Scientist: The starting design is a 65-residue minibinder against serine O-acetyltransferase from Pseudomonadota.

Target: MPIYTLGDKRPAISPTAWIAPDATVIGDVRLAANVSIWWNAVLRGDNDPIAIGENTNIQDGSVLHTDEGVPMTLGRDITVGHMVMLHGCTVGDGSLIGIKSVILNRAVIGRNCLIGANTLIPEGKVIPDRSLVMGSPGKVVRELTHEEVARLLGAARHYVDNARRYATDLQPFAGSR

Starting binder: MEPWTREQKVDFIMENMGGYDEESAERLADILEEKYAEKNGGSSEMDKDELIATLVEYLIDEVMR

Predicted structure:
């Protein structure tokens, strides 16, 4: 597995976290309980830390990176969809970041937000709790309902279960050539 | 609220979602109408609020696969 220390920066990975075989984790990356990191994701903690809370999933092809002075904190129960770019941002508990979104330095996403697919959140933008955000650049469309927030939590829980399935059931294919 | 016309649904998608032109917005509108109809007895009549709620479900489902 491509998991690296860089000088005195080293990953801190919970025993219950799951990392896909070809995901890359470098330096000061902190993964809490039941975190899952999926295929071809890159978490590069070579500047300030990347901290990822319990039950959060980082889906296929996503890239997490920071600048010096710009640490990244993702709370618990977050879903980061496929091919997302997160750079030096903060994301509150329970939020879902849609496929191919980009969130830039010092942006702050509140708790229980839905960032729609292909959304750009510019540097320093602050998104209130329970926001539906869409577009490039992202705009708040409306507040999420309680039922919609519950569905966000369900997505994160689904990935905790799915990572457990992969941890036990994934096997190399030994098919003929 | 009055159901939105197909044109209103397509316009909303184009205005609020990055990267959707008319052809792709028409395709997403088809998807949302089908999704809504599955839960609503075959009806695709949605007002603005119902369209947005259906879109939220769609966006969440996208990451669940």
């Amino acid at each position: 597995m491509p998991i690296y220390t860089l000088g005195d920066k080293r990953p801190a990975i919970s025993p219950t976290a799951w990392i896909a075989p070809d995901a890359t984790v470098i330096g000061d990356v902190r993964l809490a309980a039941n975190v899952s990191i999926w295929w071809n994701a890159v978490l590069r903690g070579d500047n300030d830390p990347i901290a990822i809370g319990e039950n959060t999933n980082i889906q296929d092809g996503s890239v997490l990176h920071t600048d010096e002075g710009v640490p990244m904190t993702l709370g618990r129960d977050i879903t980061v969809g496929h091919m997302v770019m997160l750079h030096g941002c903060t994301v509150g508990d329970g939020s879902l970041i849609g496929i191919k979104s980009v969130i830039l330095n010092r942006a702050v996403i509140g708790r229980n937000c839905l960032i729609g697919a292909n959304t750009l959140i510019p540097e320093g933008k602050v998104i209130p709790d329970r926001s539906l955000v869409m577009g490039s650049p992202g705009k708040v469309v409306r507040e999420l309902t309680h039922e919609e927030v519950a569905r966000l939590l369900g997505a994160a829980r689904h990935y905790v279960d799915n990572a457990r399935r992969y941890a036990t059931d994934l096997q190399p294919f030994a098919g003929s050539r | 609220m009055e159901p939105w016309t197909r044109e209103q649904k397509v316009d909303f998608i184009m205005e609020n979602m990055g990267g959707y032109d008319e052809e792709s917005a028409e395709r997403l509108a088809d998807i949302l109408e089908e999704k809504y109809a599955e839960k609503n007895g075959g009806s695709s009549e949605m007002d603005k609020d119902e369209l947005i709620a259906t879109l939220v479900e769609y966006l969440i489902d996208e990451v669940m696969r």

How does it sit?

Colleague: Its third helix lies across the target's L96, L114, L132 and M134 and a helical stretch from E148 to Y159. The binder's first helix and following loop reach the target's M134, G135 and N118. All structures and binding effects here are computed, not measured.

Scientist: The first candidate is R65K. The binder's terminal R65 only grazes the target's H82 and Y159. What happens?

Colleague: Computed binding holds steady, so the starting design remains the running best. Lysine brushes Y159, and the binder's E62 loses contact with target I99. This peripheral arginine probably contributes little.

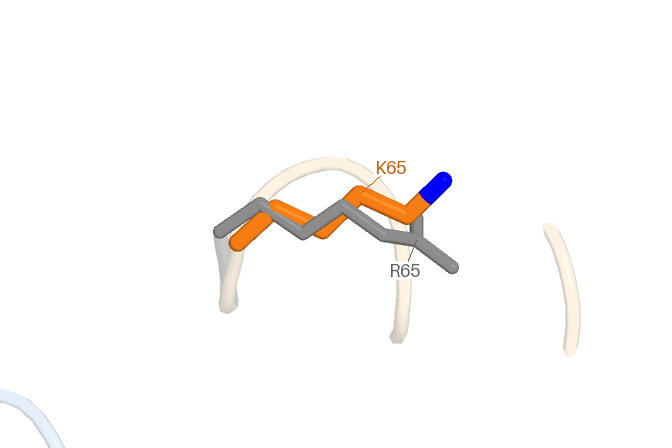
Close-up of R65K, with the old side chain gray and the new one orange; target residues, otherwise blue, are too distant to be drawn. Dashes in these pictures mark polar contacts in a single prediction; only those that persist from model to model count as bonds in the text.

Scientist: What about I52A? In the binder's third helix, I52 rests against target R142.

Colleague: Predicted affinity falls sharply. Alanine hardly reaches R142. Arginine has a nonpolar stretch before its charged tip, and isoleucine's bulk probably covers it in a way a methyl group cannot.

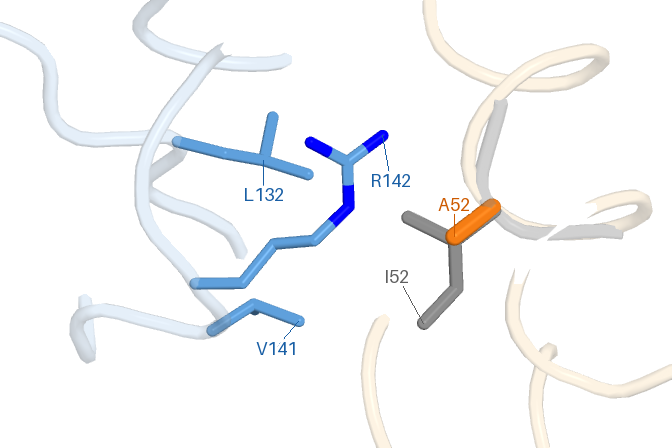
Close-up of I52A with target L132, V141 and R142.

Scientist: And V63Y? Near that helix's end, V63 nestles against target T79 and L96, while its backbone hydrogen-bonds to target Q59 and Y159.

Colleague: It is predicted to bind far worse. Tyrosine trades those interactions for contact with target I99, and the binder's L59, I60 and E62 lose contacts too. The ring is probably too large for the site and displaces the helix.

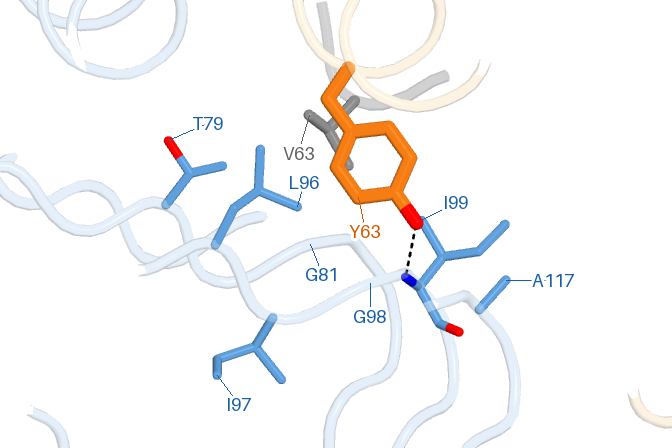
Close-up of V63Y with target residues including T79, L96 and I99.

Scientist: The binder's M64 lies against target A155 and H158. How does M64K fare?

Colleague: It ties with the running best in silico. Lysine keeps both neighbors and adds a backbone hydrogen bond to H158. Its long carbon chain may stand in for methionine's.

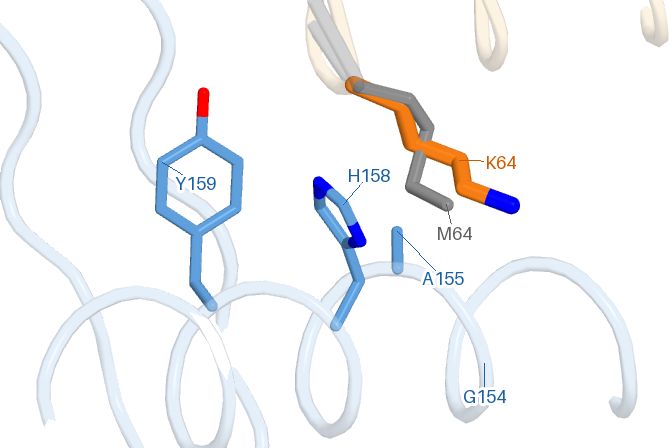
Close-up of M64K with target G154, A155, H158 and Y159.

Scientist: R65L puts leucine in place of the arginine that skims target H82 and Y159. Does that matter?

Colleague: Predicted binding is essentially unchanged. Leucine finds no lasting contact with the target, suggesting that the terminal side chain needs no positive charge.

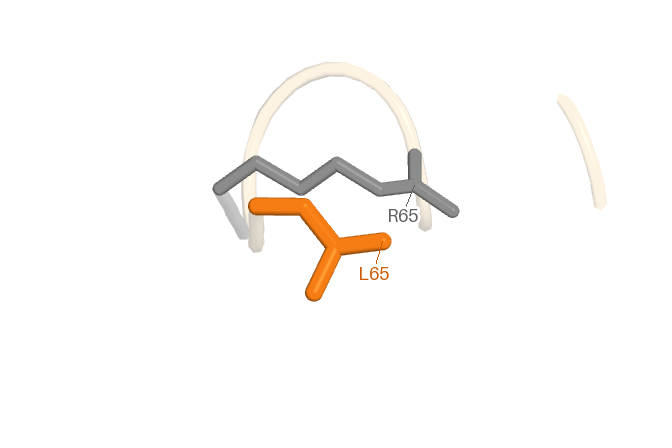
Close-up of R65L, with no target residue near enough to be drawn.

Scientist: In the third helix, binder E57 leans against target R151. What does E57D do?

Colleague: Computed binding stays level. The shorter aspartate forms a salt bridge with R151, but pairing surface charges costs favorable interactions with water, which may cancel the gain.

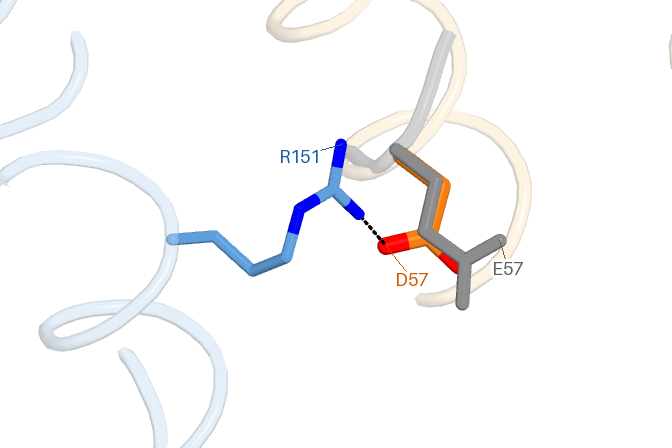
Close-up of E57D with target R151.

Scientist: What about L59N, where the binder's leucine touches target L114?

Colleague: It is predicted to bind about as well. Asparagine still meets L114 and hydrogen-bonds to the backbone of target A117, while binder I60 loses target L96. The polar bond may offset the reduced hydrophobic contact.

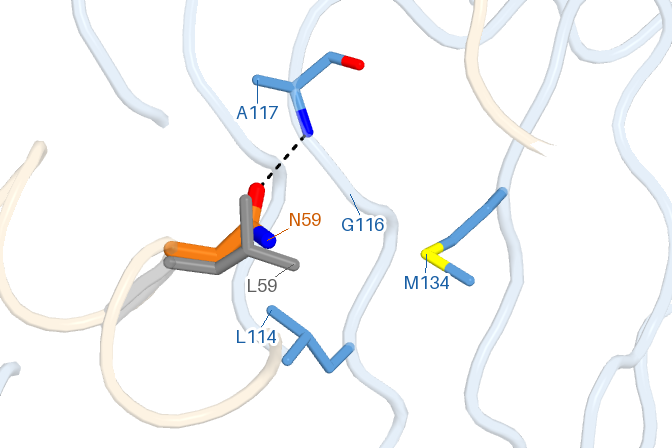
Close-up of L59N with target L114, G116, A117 and M134.

Scientist: M64V shortens the binder side chain beside target A155 and H158. What is the result?

Colleague: Predicted affinity hardly moves. Valine retains both neighbors and gains a backbone hydrogen bond to H158, and binder V63 picks up target I99. With lysine also tolerated, this position seems undemanding about length and charge.

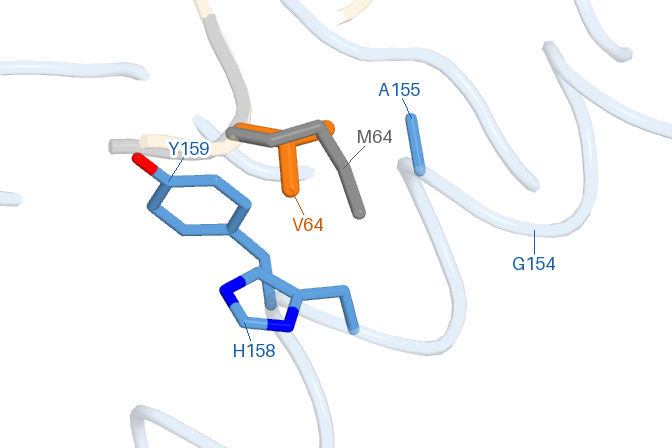
Close-up of M64V with target G154, A155, H158 and Y159.

Scientist: Binder E62, also in the third helix, sits against target I99. And E62D?

Colleague: Computed binding is much the same. Aspartate still reaches I99, so glutamate's extra carbon appears dispensable.

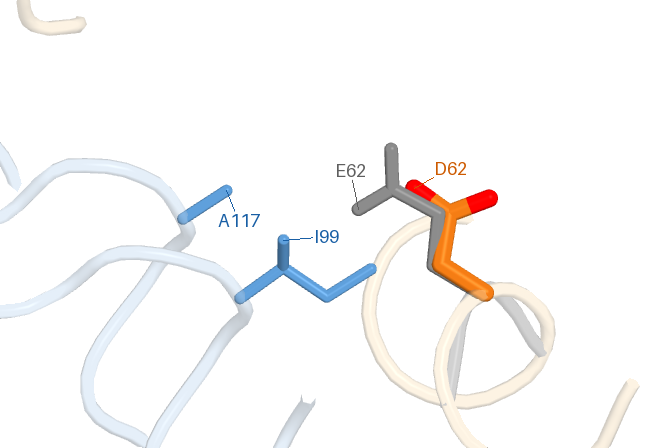
Close-up of E62D with target I99 and A117.

Scientist: L55I moves the branch point of a third-helix side chain that contacts target M134. How does it compare?

Colleague: This mutation is predicted to improve binding, and the candidate becomes the running best. Yet isoleucine only grazes M134, and binder I60 loses target L96. The contacts don't explain the gain.

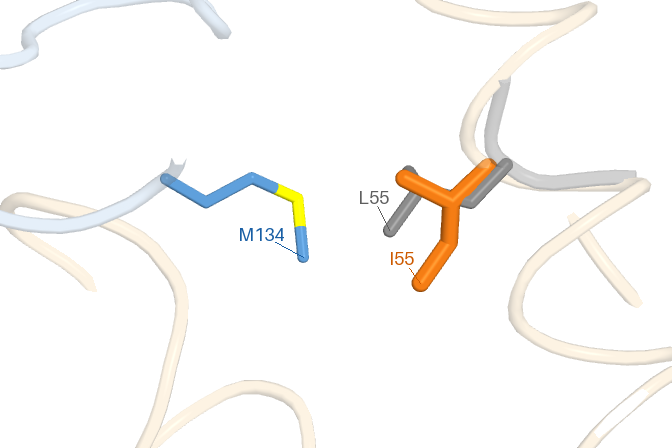
Close-up of L55I with target M134.

Scientist: On that background, what does G18A do? G18, in the loop after the binder's first helix, hydrogen-bonds through its backbone to target N118.

Colleague: Computed binding goes up, so L55I+G18A is now the running best. In place of that hydrogen bond, alanine fits against target N118, G135 and S136. Binder I60 regains target L96, while binder D61 loses a salt bridge it has with target R151 in the L55I design. The methyl group probably fills a small gap, and may also limit the loop's flexibility.

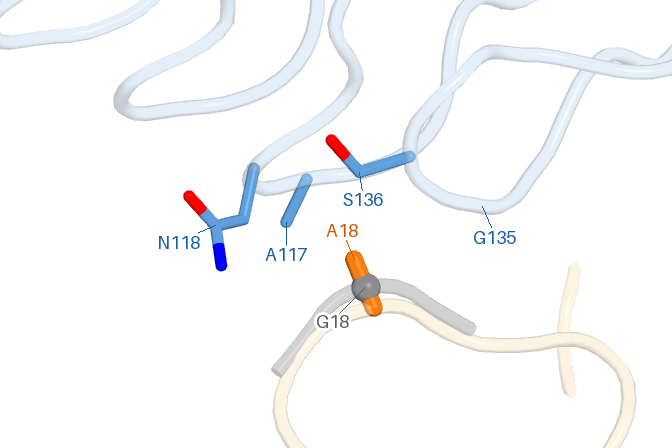
Close-up of G18A with target A117, N118, G135 and S136.

Scientist: Nearby, binder N16 makes a backbone-to-backbone hydrogen bond with target G135. What about N16H?

Colleague: It matches the running best in silico. The bond survives, though binder I60 loses target L96. A bond between backbones needs no particular side chain, which probably explains the tolerance.

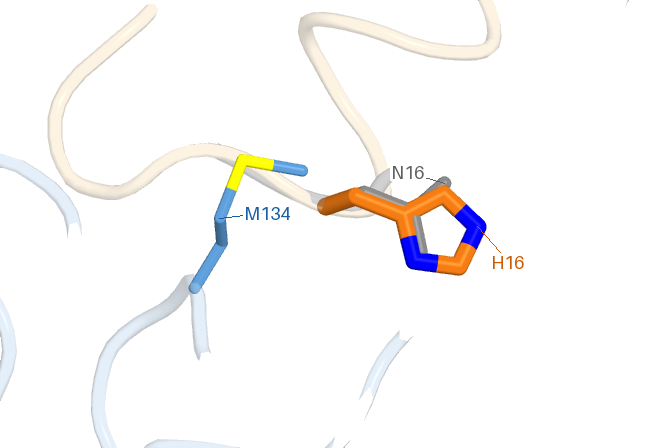
Close-up of N16H with target M134.

Scientist: V63A trims the binder valine that touches target T79 and L96 and bonds through its backbone to target Q59 and Y159. What follows?

Colleague: Predicted affinity stays about where it is. Alanine keeps Q59 and L96 but gives up T79 and Y159, and binder I60 loses L96. Alongside tyrosine, this suggests that the site tolerates spare room much more readily than extra bulk.

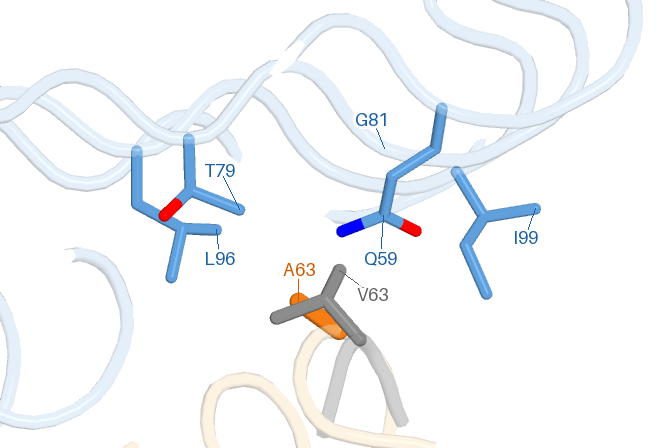
Close-up of V63A with target Q59, T79, G81, L96 and I99.

Scientist: Midway along the third helix, binder V56 sits among target L114, L132 and E148. How does V56Q do?

Colleague: It underperforms badly in silico. Glutamine keeps L114 and E148 but loses L132, and binder I60 again loses target L96. That last contact comes and goes whatever the outcome, so the likelier cause is a longer, polar side chain in a largely hydrophobic pocket.

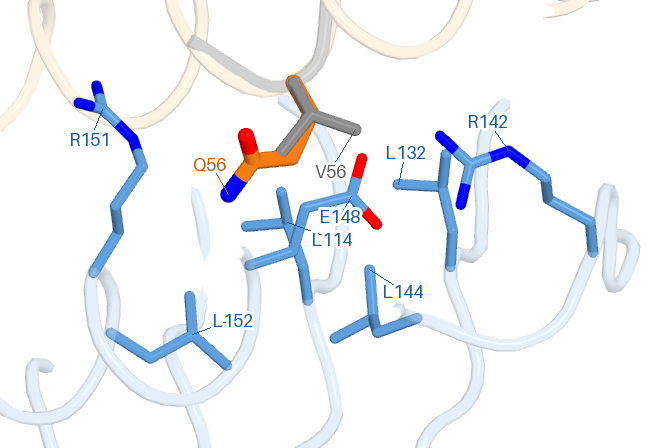
Close-up of V56Q with target residues including L114, L132 and E148.

Scientist: In the running best, binder L59 contacts target L114 and G116. What does L59E do?

Colleague: Computed binding shows no clear change. Glutamate loses L114, keeps G116 and, like asparagine, hydrogen-bonds to the backbone of target A117. That partner may be why polar residues are tolerated here.

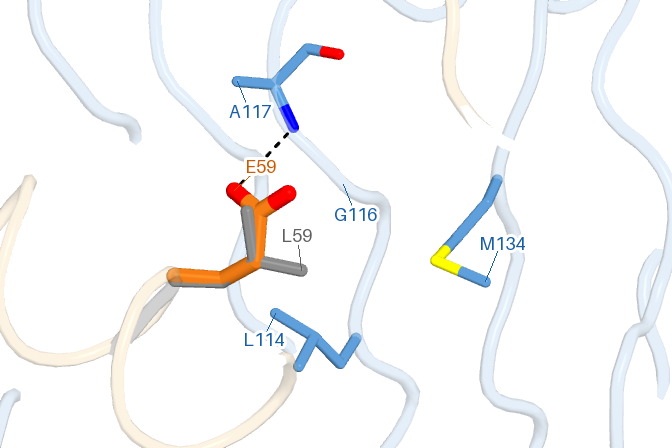
Close-up of L59E with target L114, G116, A117 and M134.

Scientist: Which design is best overall?

Colleague: L55I+G18A, which is predicted to bind better than the starting design and has a confidently modelled interface.

Final binder: MEPWTREQKVDFIMENMAGYDEESAERLADILEEKYAEKNGGSSEMDKDELIATIVEYLIDEVMR

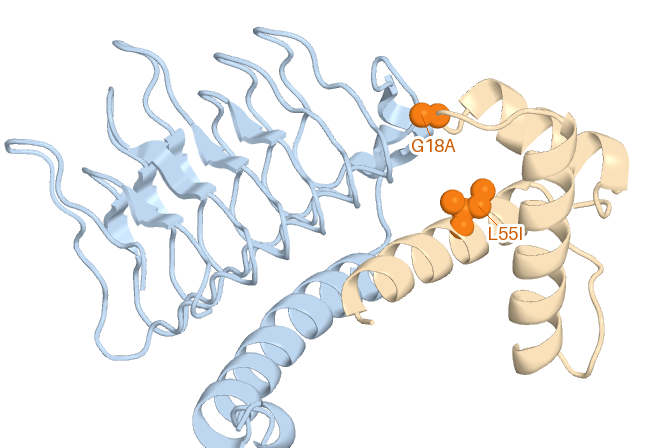
The final complex, with the target pale blue, the binder pale orange and the side chains changed by L55I+G18A as orange spheres.

Scientist: So what does this target want from a binder?

Colleague: The predictions favor a helix with nonpolar side chains sized to their sites: a substantial one at binder position 52 against target R142, a compact one at 56 between target L114 and L132, and valine or alanine at 63 beside target L96. They also favor alanine over glycine at binder position 18, against the target's loops, and isoleucine over leucine at 55, for unclear reasons. Binder F12 and M17 against target M134, and binder I60 against target L96, R151 and L152, add hydrophobic contact, though no mutation tests them.

Binder positions 16, 57, 59, 62, 64 and 65 accept the substitutions tried, and a new hydrogen bond or salt bridge there brings no clear predicted gain. The changes to avoid are shrinking 52 to alanine, putting a long polar residue at 56 and crowding 63 with an aromatic ring.